Tuning an antibody Fv against a Hyphomicrobiales cupin

The surface covered by this Fv was a stretch of beta strands and their flanking loops on a cupin domain-containing protein from Hyphomicrobiales. It mixed lysines, arginine and acidic groups with aromatic and aliphatic side chains. All structures and binding effects here were computed, so take them as plausible estimates that nobody measured.

Target sequence: MIGSQEAGCEQSCIPALNAIDGWQRAARLAAESRGNGARTGAVFITDKEPSIDMVTEYPSIRIVSPTAFDAGTAQTPGSVRLAAVAPQLGIQSAIWGGLFEVMPGASTGIHHHGEQQTIAYVLSGTCKVRWGVRGEYAASAKAGDFIHVPAFLPHMEINPSDSEPFHWVVVRSTPTPIVVNLPDHTWP

Starting Fv: VH: EVQLVESGGGLVQPGGSLRLSCAASGFTLSNSSIHWVRQAPGKGLEWVAYIYTYSGYTSYADSVKGRFTISADTSKNTAYLQMNSLRAEDTAVYYCAREEDLREYGYSADIVDYWGQGTLVTVSS VL: DIQMTQSPSSLSASVGDRVTITCRASQSVDNFLAWYQQKPGKAPKLLIYSATRLFSGVPSRFSGSRSGTDFTLTISSLQPEDFATYYCQQDLKFPYTFGQGTKVEIK

Structure prediction before any mutation:
């Protein structure tokens, strides 16, 4: 998925950061003055940008390829959990991101994620989901669906296929995944 | 209103082939879950096959795996069941059915609530 | 495959009777169970989904319940239009499977 910044650099940086004002002004002046590629008043002074360390402290985009995903500890046989955006990959983030594969025939138990909210996107396969205080709701999640799991909501996922794995992208609202397993008799 | 119309049934010899069609109207097949369910004369219902047209995900009953193929052509708003190597026990009325799409209210359920009237396949000498 | 066993295979009842049909799964299907009604020469109609939830437009005399792997369809007061064959279906795990049906006949 290519990050297509369509063009729109104006929409790329309206955060409330004070450094943005300076950068925007410098870019505008460079566009208006004429420039010939000599040094502008901008930072890109030729010789050794040496002392602008404060500018270089901005966070950078981290692109994590599948070979770098971390095979964190899985709790459930029959699944593969890979962290992609997590502290153990050296990424400082308020949220967690990863990929999950559920093998044919596998399922989770009844669980919730405490205060952590989860968004998932189904890459492939079909997943049966059951949820609620008494497990009274059920639906399928299918490829192309987004799933939102609120904080503290008991739920369970089942791969209905004995032959096809289920894959989803998972984003969690805090940096470290929380799983609170509940007894099987939690639901009637 | 939602309608499903099956066609393509008929008499065929064992080992032969048929292609059933399920023409949809009143909705777009592009993001639909379609089932084929059959019923032999005087017998109960048997689930046969499933397709989710958005992704092409399919599943089959063991009795038809390797012989039947479910597919969809969204440009014709039609689902298909290709039946090969037919056997006498494949004789049945074949229904296509659609899951209702309740996702408009943030709710998704596997509710199979729209059925065609069926098409008869007879496999006999 | 998960087998669904219905009982009875048929029953006779009068208008106004309470009718109960049971369905047992060979293994857990959680609440992934549906009930269908079928009249001769017609396609099935959905009555109950998720074991206990009434489908839109279905009369409130129909209800579903679950106890473990045992499921029950109840018609609280049978009406003339309820004489039909009823099927349960599990939709947890492929291949989905139906029970063999219960025919409800007028006495």
């Amino acid at each position: 998925m290519i990050g297509s910044q369509e063009a729109g650099c104006e929409q790329s940086c309206i955060p409330a950061l004070n450094a943005i004002d300076g950068w925007q002004r410098a870019a505008r002046l460079a566009a208006e003055s004429r420039g010939n590629g000599a040094r502008t008043g901008a930072v890109f002074i030729t010789d050794k940008e040496p002392s602008i360390d404060m500018v270089t402290e901005y966070p950078s985009i981290r692109i994590v390829s599948p070979t770098a995903f971390d095979a964190g500890t899985a709790q459930t046989p029959g699944s593969v959990r890979l962290a992609a955006v997590a502290p153990q990959l050296g990424i400082q983030s308020a949220i967690w991101g990863g990929l999950f594969e559920v093998m044919p025939g596998a399922s989770t138990g009844i669980h919730h994620h405490g205060e952590q909210q989860t968004i998932a996107y189904v890459l492939s396969g079909t997943c049966k989901v059951r949820w609620g205080v008494r497990g009274e709701y059920a639906a399928s999640a299918k490829a192309g669906d987004f799933i939102h799991v609120p904080a503290f909501l008991p739920h369970m996922e089942i791969n209905p296929s004995d032959s096809e794995p289920f894959h989803w992208v998972v984003v969690r609202s805090t940096p470290t995944p929380i799983v609170v397993n509940l007894p099987d008799h939690t639901w009637p | 209103e939602v309608q499903l119309v099956e066609s393509g049934g008929g008499l065929v010899q064992p080992g032969g082939s048929l292609r059933l069609s399920c023409a949809a109207s009143g909705f777009t097949l592009s993001n639909s879950s379609i089932h084929w369910v059959r019923q032999a004369p005087g017998k109960g219902l048997e689930w046969v096959a499933y397709i989710y047209t958005y992704s092409g995900y399919t599943s089959y009953a063991d009795s038809v795996k390797g012989r039947f193929t479910i597919s969809a052509d969204t440009s014709k708003n039609t689902a298909y069941l290709q039946m090969n190597s037919l056997r006498a026990e494949d004789t049945a009325v074949y229904y296509c059915a659609r899951e209702e799409d309740l996702r408009e209210y943030g709710y998704s359920a596997d509710i199979v609530d729209y059925w065609g009237q069926g098409t008869l396949v007879t496999v006999s000498s | 495959d998960i087998q669904m066993t219905q009982s009875p295979s048929s029953l006779s009842a009068s208008v106004g009777d309470r009718v109960t049909i049971t369905c047992r799964a060979s293994q857990s299907v959680d609440n992934f169970l549906a009930w269908y009604q079928q009249k001769p020469g017609k396609a099935p109609k959905l009555l109950i989904y998720s074991a206990t939830r009434l489908f839109s437009g279905v009369p409130s005399r129909f209800s579903g319940s679950r106890s473990g792997t045992d499921f029950t369809l109840t018609i609280s007061s049978l009406q003339p239009e309820d004489f039909a064959t009823y099927y349960c279906q599990q939709d947890l795990k492929f291949p989905y499977t139906f029970g063999q049906g219960t025919k409800v006949e007028i006495k």

HC and LC mark the binder's heavy and light chains, and numbering runs sequentially along each chain. Initially, the HC gathered around target Lys142 and Asp145, while the LC covered target Lys128, Arg130 and Pro160. This design served as the first running best.

1. HC S33Y with HC Y52H was predicted to impair binding. In CDR-H1, HC Ser33 had hydrogen-bonded to target Lys142, while HC Tyr52 in CDR-H2 lay against the same lysine. A bulky ring replacing serine may have crowded this spot, but the variant could not be placed reliably, so its new contacts were unknown. Neither change was kept.

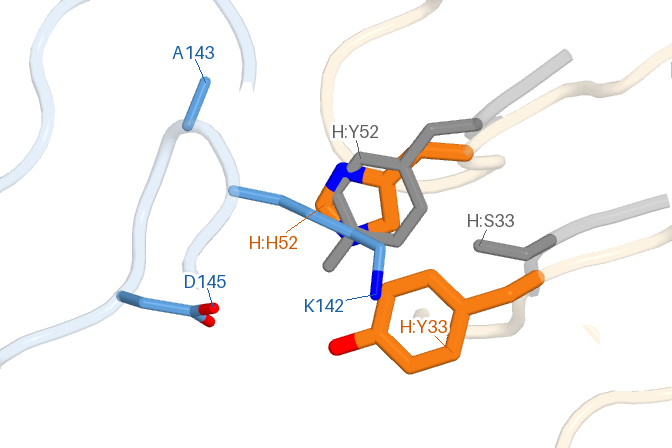
HC S33Y and Y52H beside target Lys142, Ala143 and Asp145, with old side chains in gray, new ones in orange and target residues in blue. Throughout, dashed lines are the polar contacts of just the one model drawn; the discussion ignores those that don't recur across predictions.

2. Pairing HC Y52N with HC Y54S was predicted to impair binding severely. These CDR-H2 tyrosines had rested on the target, the first on Lys142 and the second on Ala143 and Gly144. Shrinking both at once plausibly removed too much contact surface, though there was no trustworthy pose to confirm it. The starting design stayed.

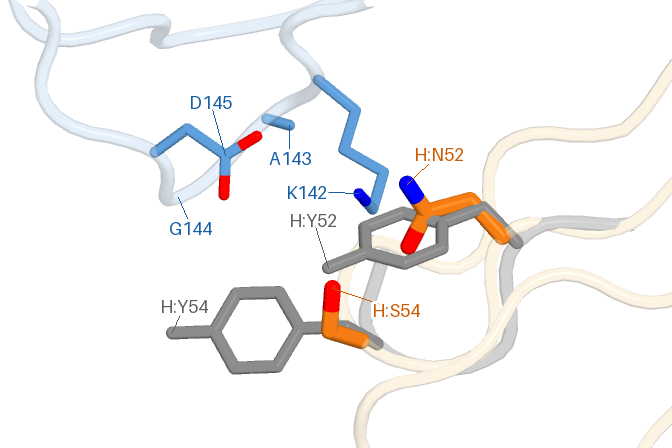
HC Y52N and Y54S near target Lys142, Ala143, Gly144 and Asp145.

3. For HC Y52D plus HC R103K, the prediction was strongly impaired binding, and the pair was dropped. HC Arg103 in CDR-H3 had formed a salt bridge with target Asp145. Lysine keeps the charge but has less reach and fewer hydrogen-bond donors. That difference or the loss of the ring against target Lys142 could have mattered, as the new arrangement remained uncertain.

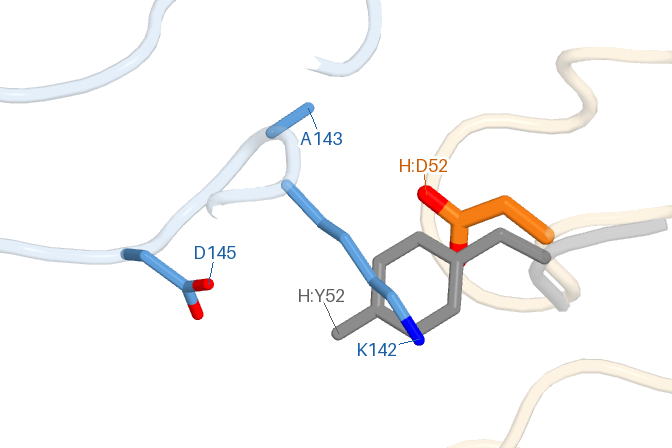
HC Y52D, overlaid on the earlier design's pose, with target Lys142, Ala143 and Asp145.

4. HC Y54W and HC D110N together were predicted to impair binding greatly and were discarded. HC Asp110 in CDR-H3 had made a salt bridge with target Lys128 and a hydrogen bond to target Ser140. Asparagine removed the charge, while tryptophan added bulk where the tyrosine had met target Ala143 and Gly144. Without a dependable pose, both remained suspects.

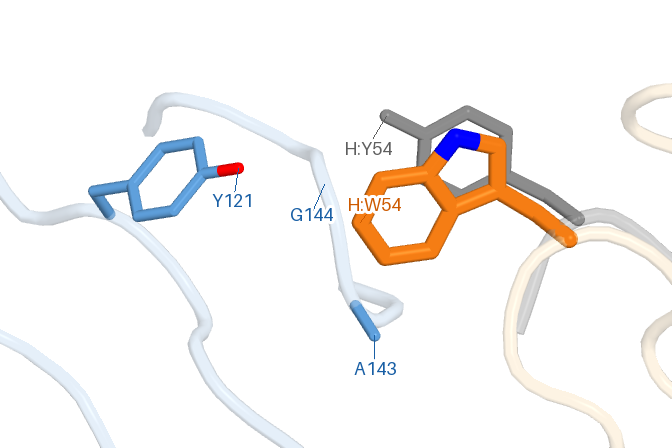
HC Y54W, superimposed on the earlier design's pose, near target Tyr121, Ala143 and Gly144.

5. Combining HC Y57T with LC L92W sharply impaired predicted binding, leaving the running best unchanged. HC Tyr57 in CDR-H2 had covered target Gly125, Thr126 and Glu164, and LC Leu92 in CDR-L3 had nestled against target Lys128 and Ile158. An indole might have been too large for the leucine's space, but the model settled on no clear placement.

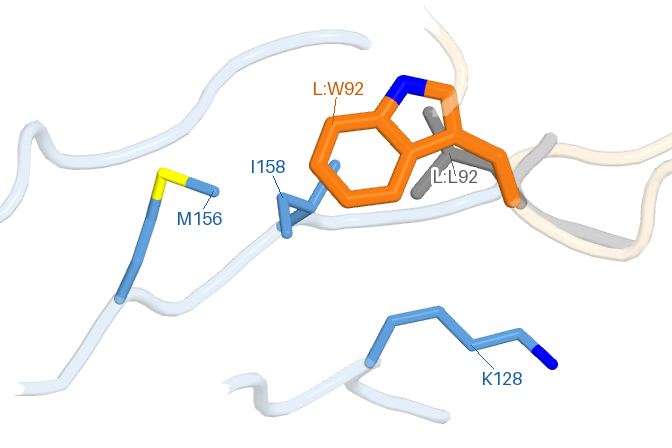
LC L92W, laid over the earlier design's pose, with target Lys128, Met156 and Ile158.

6. HC Y57G with HC D110Y was predicted to impair binding badly and was set aside. Glycine stripped away the side chain beside target Gly125 and Thr126, and tyrosine put a large neutral ring where an acid had paired with target Lys128. The new contacts were unresolved, but together with trial 4 this suggested a preference for aspartate at HC position 110.

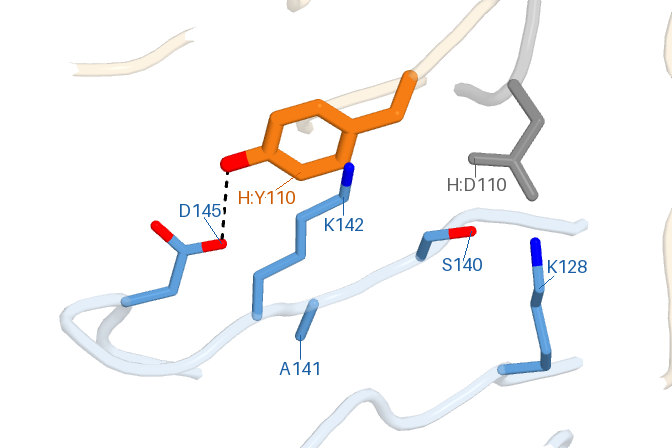
HC D110Y among target Lys128, Ser140, Ala141, Lys142 and Asp145.

7. With HC S55V and LC Y96E, binding was predicted to be heavily impaired, so neither was retained. HC Ser55 in CDR-H2 had only grazed target Ala143, whereas LC Tyr96 in CDR-L3 had hydrogen-bonded to target Lys128. Glutamate near a lysine looks attractive on paper, but it is shorter than tyrosine and may not have reached. No reliable geometry emerged to test that idea.

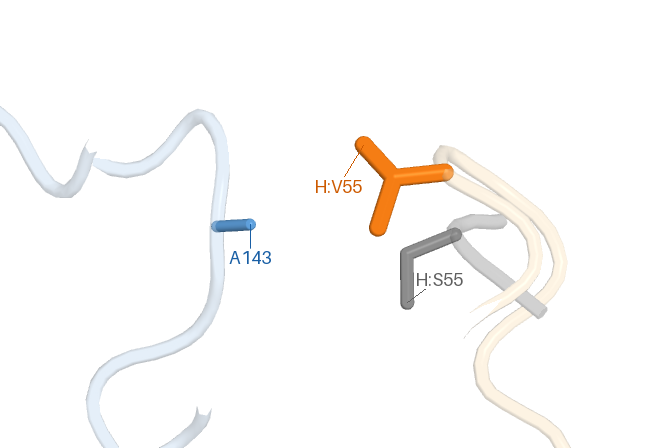
HC S55V next to target Ala143.

8. HC R103Y plus LC K93I was predicted to impair binding markedly, and the starting design again stood. The tyrosine could not reproduce the arginine's salt bridge to target Asp145, while LC Lys93 in CDR-L3 had merely brushed target Pro160. The lost charge pair seemed the likelier cause, although the pose was uncertain and the changes were not tested separately.

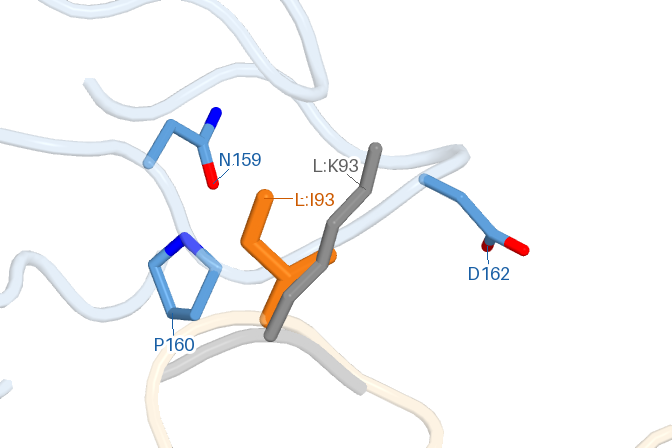
LC K93I alongside target Asn159, Pro160 and Asp162.

9. LC D30F with LC F94W was predicted to improve binding, and this variant became the running best. In CDR-L1, LC Asp30 had formed a salt bridge with target Arg130. Phenylalanine still lay against that arginine and also reached target Met156 and Ile158, suggesting that covering nonpolar surface repaid the lost charge pair. In CDR-L3, LC Trp94 kept the backbone hydrogen bond and packing with target Pro160 and extended onto target Ser161. Nearby, LC Asn31 gained a hydrogen bond to target Arg130, and LC Phe32 reached target Ile158. HC Ser33 lost its bond to target Lys142, and HC Tyr57 left target Thr126. The credit belonged to the two changes jointly.

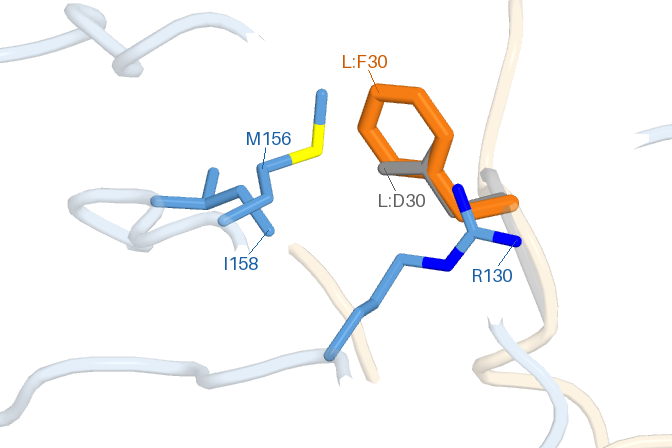
LC D30F, with the old binder overlaid on the new pose, beside target Arg130, Met156 and Ile158.

10. Adding HC S55W and LC L92I to the new running best was predicted to impair binding severely, so both were dropped. Tryptophan needed far more room than the serine at the edge of target Ala143. Isoleucine moved the branch point toward the backbone, which might have spoiled the leucine's fit against target Ile158. The complex was too uncertain to distinguish these explanations.

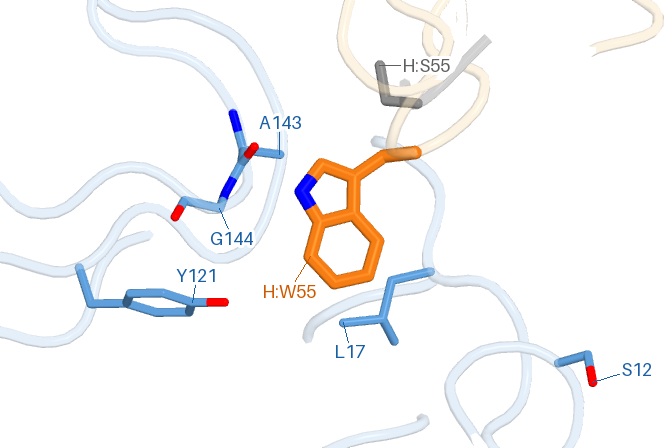
HC S55W with target Ser12, Leu17, Tyr121, Ala143 and Gly144.

11. HC Y52Q and LC W94L were predicted to leave binding about the same and were not adopted. HC Gln52 still leaned on target Lys142 and added a hydrogen bond to target Thr126. LC Leu94 kept the backbone bond to target Pro160 and the contact with target Ser161, but no longer packed against the proline. HC Tyr57 regained target Thr126, and HC Asp101 formed a salt bridge with target Lys142. Gains and losses may have cancelled, and in this combination neither position required a ring.

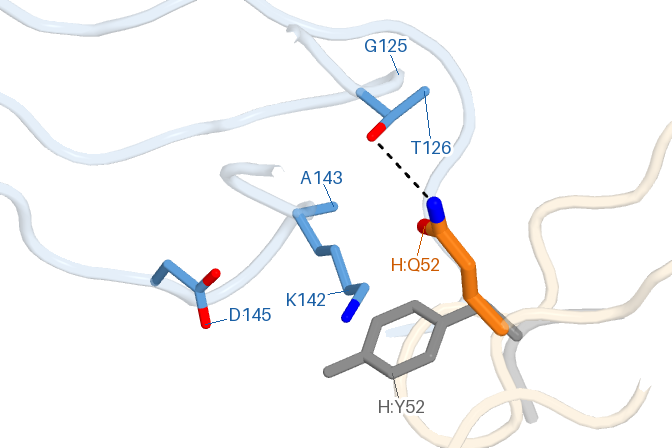
HC Y52Q near target Gly125, Thr126, Lys142, Ala143 and Asp145.

12. For HC Y50W with LC L92Y, the model predicted greatly impaired binding, and the running best held. HC Tyr50 in CDR-H2 had made only glancing contact with target Lys142, and LC Leu92 had sat against target Ile158. Both replacements added bulk, and no convincing pose resulted. Every replacement of LC Leu92 had now fared poorly, hinting at a tight fit, although each came with another change.

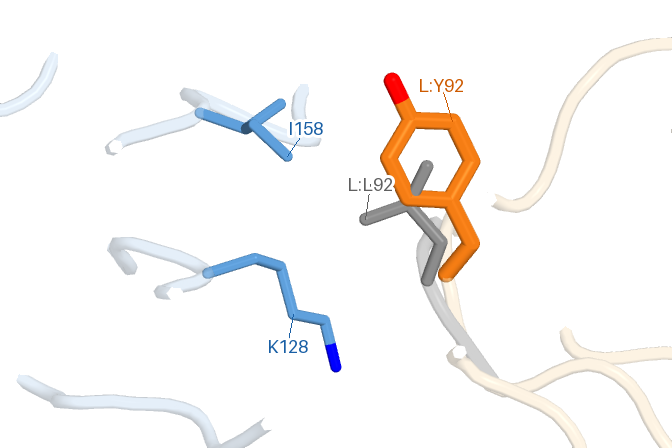
LC L92Y beside target Lys128 and Ile158.

13. HC Y57D together with LC S50Y was predicted to improve binding greatly, and both were carried forward. In CDR-L2, LC Ser50 had scarcely reached target Glu136 and Ala138. The tyrosine spread across target Glu136, Tyr137 and Ala138 and hydrogen-bonded to target Arg130 and the backbone of target Gly135, apparently filling underused space. HC Asp57 traded ring packing on target Gly125 for a hydrogen bond to its backbone. The pose also shifted: HC Ser33 recovered its bond to target Lys142, and LC Arg53 bonded to the backbone of target Glu136. HC Asp110 lost its packing on target Ala139 and Ser140 and its bond to the latter's backbone. The tyrosine's contacts were suggestive, but neither change was isolated.

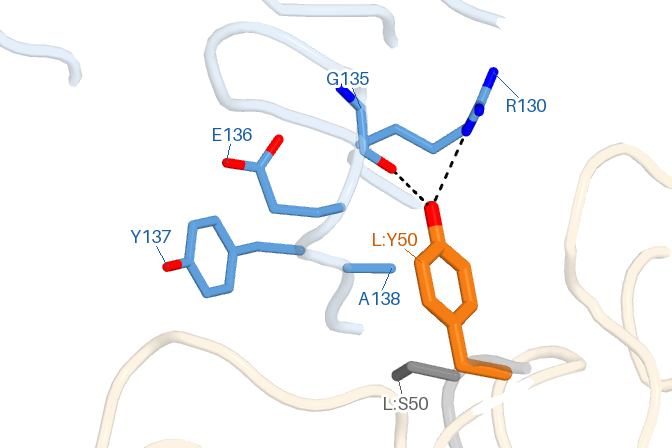
LC S50Y with target Arg130, Gly135, Glu136, Tyr137 and Ala138.

14. HC Y54D plus HC G106S left predicted binding essentially unchanged, and the pair was not kept. HC Asp54 only skimmed target Ala143, where tyrosine had covered both it and target Gly144. In CDR-H3, HC Gly106 had lightly touched target Trp131, and serine made no consistent contact. The contacts did not show anything offsetting these losses, so the ring at HC position 54 may have contributed little here.

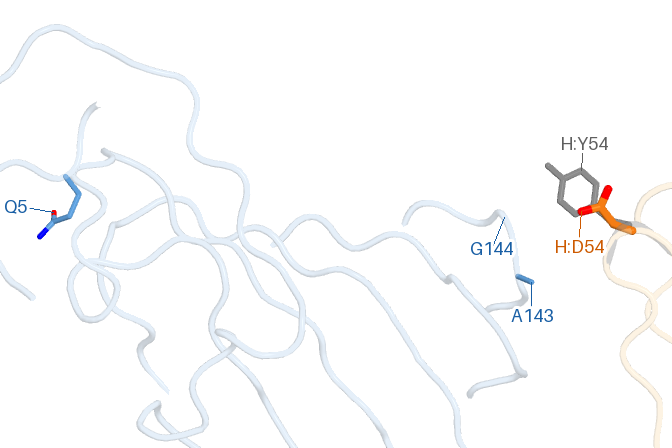
HC Y54D near target Gln5, Ala143 and Gly144.

The overall best was the design from trial 13, carrying HC Y57D and LC D30F, S50Y and F94W. It was predicted to bind far better than the starting Fv, with a confidently modelled interface.

Final Fv: VH: EVQLVESGGGLVQPGGSLRLSCAASGFTLSNSSIHWVRQAPGKGLEWVAYIYTYSGDTSYADSVKGRFTISADTSKNTAYLQMNSLRAEDTAVYYCAREEDLREYGYSADIVDYWGQGTLVTVSS VL: DIQMTQSPSSLSASVGDRVTITCRASQSVFNFLAWYQQKPGKAPKLLIYYATRLFSGVPSRFSGSRSGTDFTLTISSLQPEDFATYYCQQDLKWPYTFGQGTKVEIK

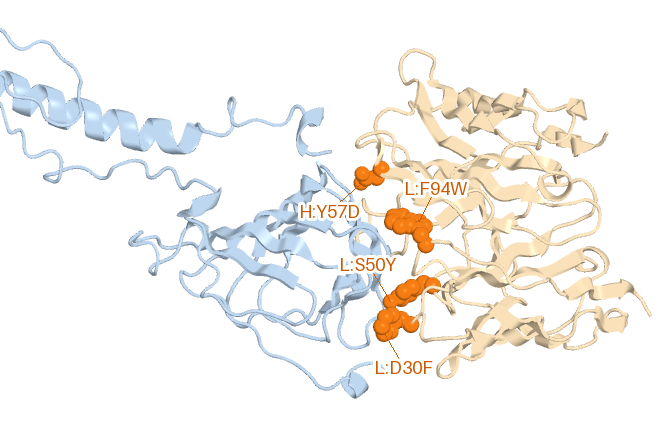
The whole final complex, with the target in pale blue, the binder in pale orange and side chains that differ from the start as orange spheres.

Overall, the predictions favored aromatic coverage from the LC: phenylalanine at position 30 over target Arg130, Met156 and Ile158, and tyrosine at position 50 offering both a ring and a hydroxyl along target Gly135 to Ala138. LC position 94 held its backbone bond to target Pro160 with each hydrophobic side chain tried. On the HC, aspartate at position 57 suited the backbone of target Gly125, while positions 52 and 54 each tolerated a polar replacement in one combination.

The predictions also favored keeping the polar anchors: HC Ser33 and Glu99 at target Lys142, HC Arg103 at target Asp145, HC Asp110 at target Ser140, and LC Tyr96 at target Lys128. They argued against replacing LC Leu92, enlarging HC Ser55, or shrinking HC Tyr52 and Tyr54 together. Because all changes came in pairs, these preferences for single positions remained inferences.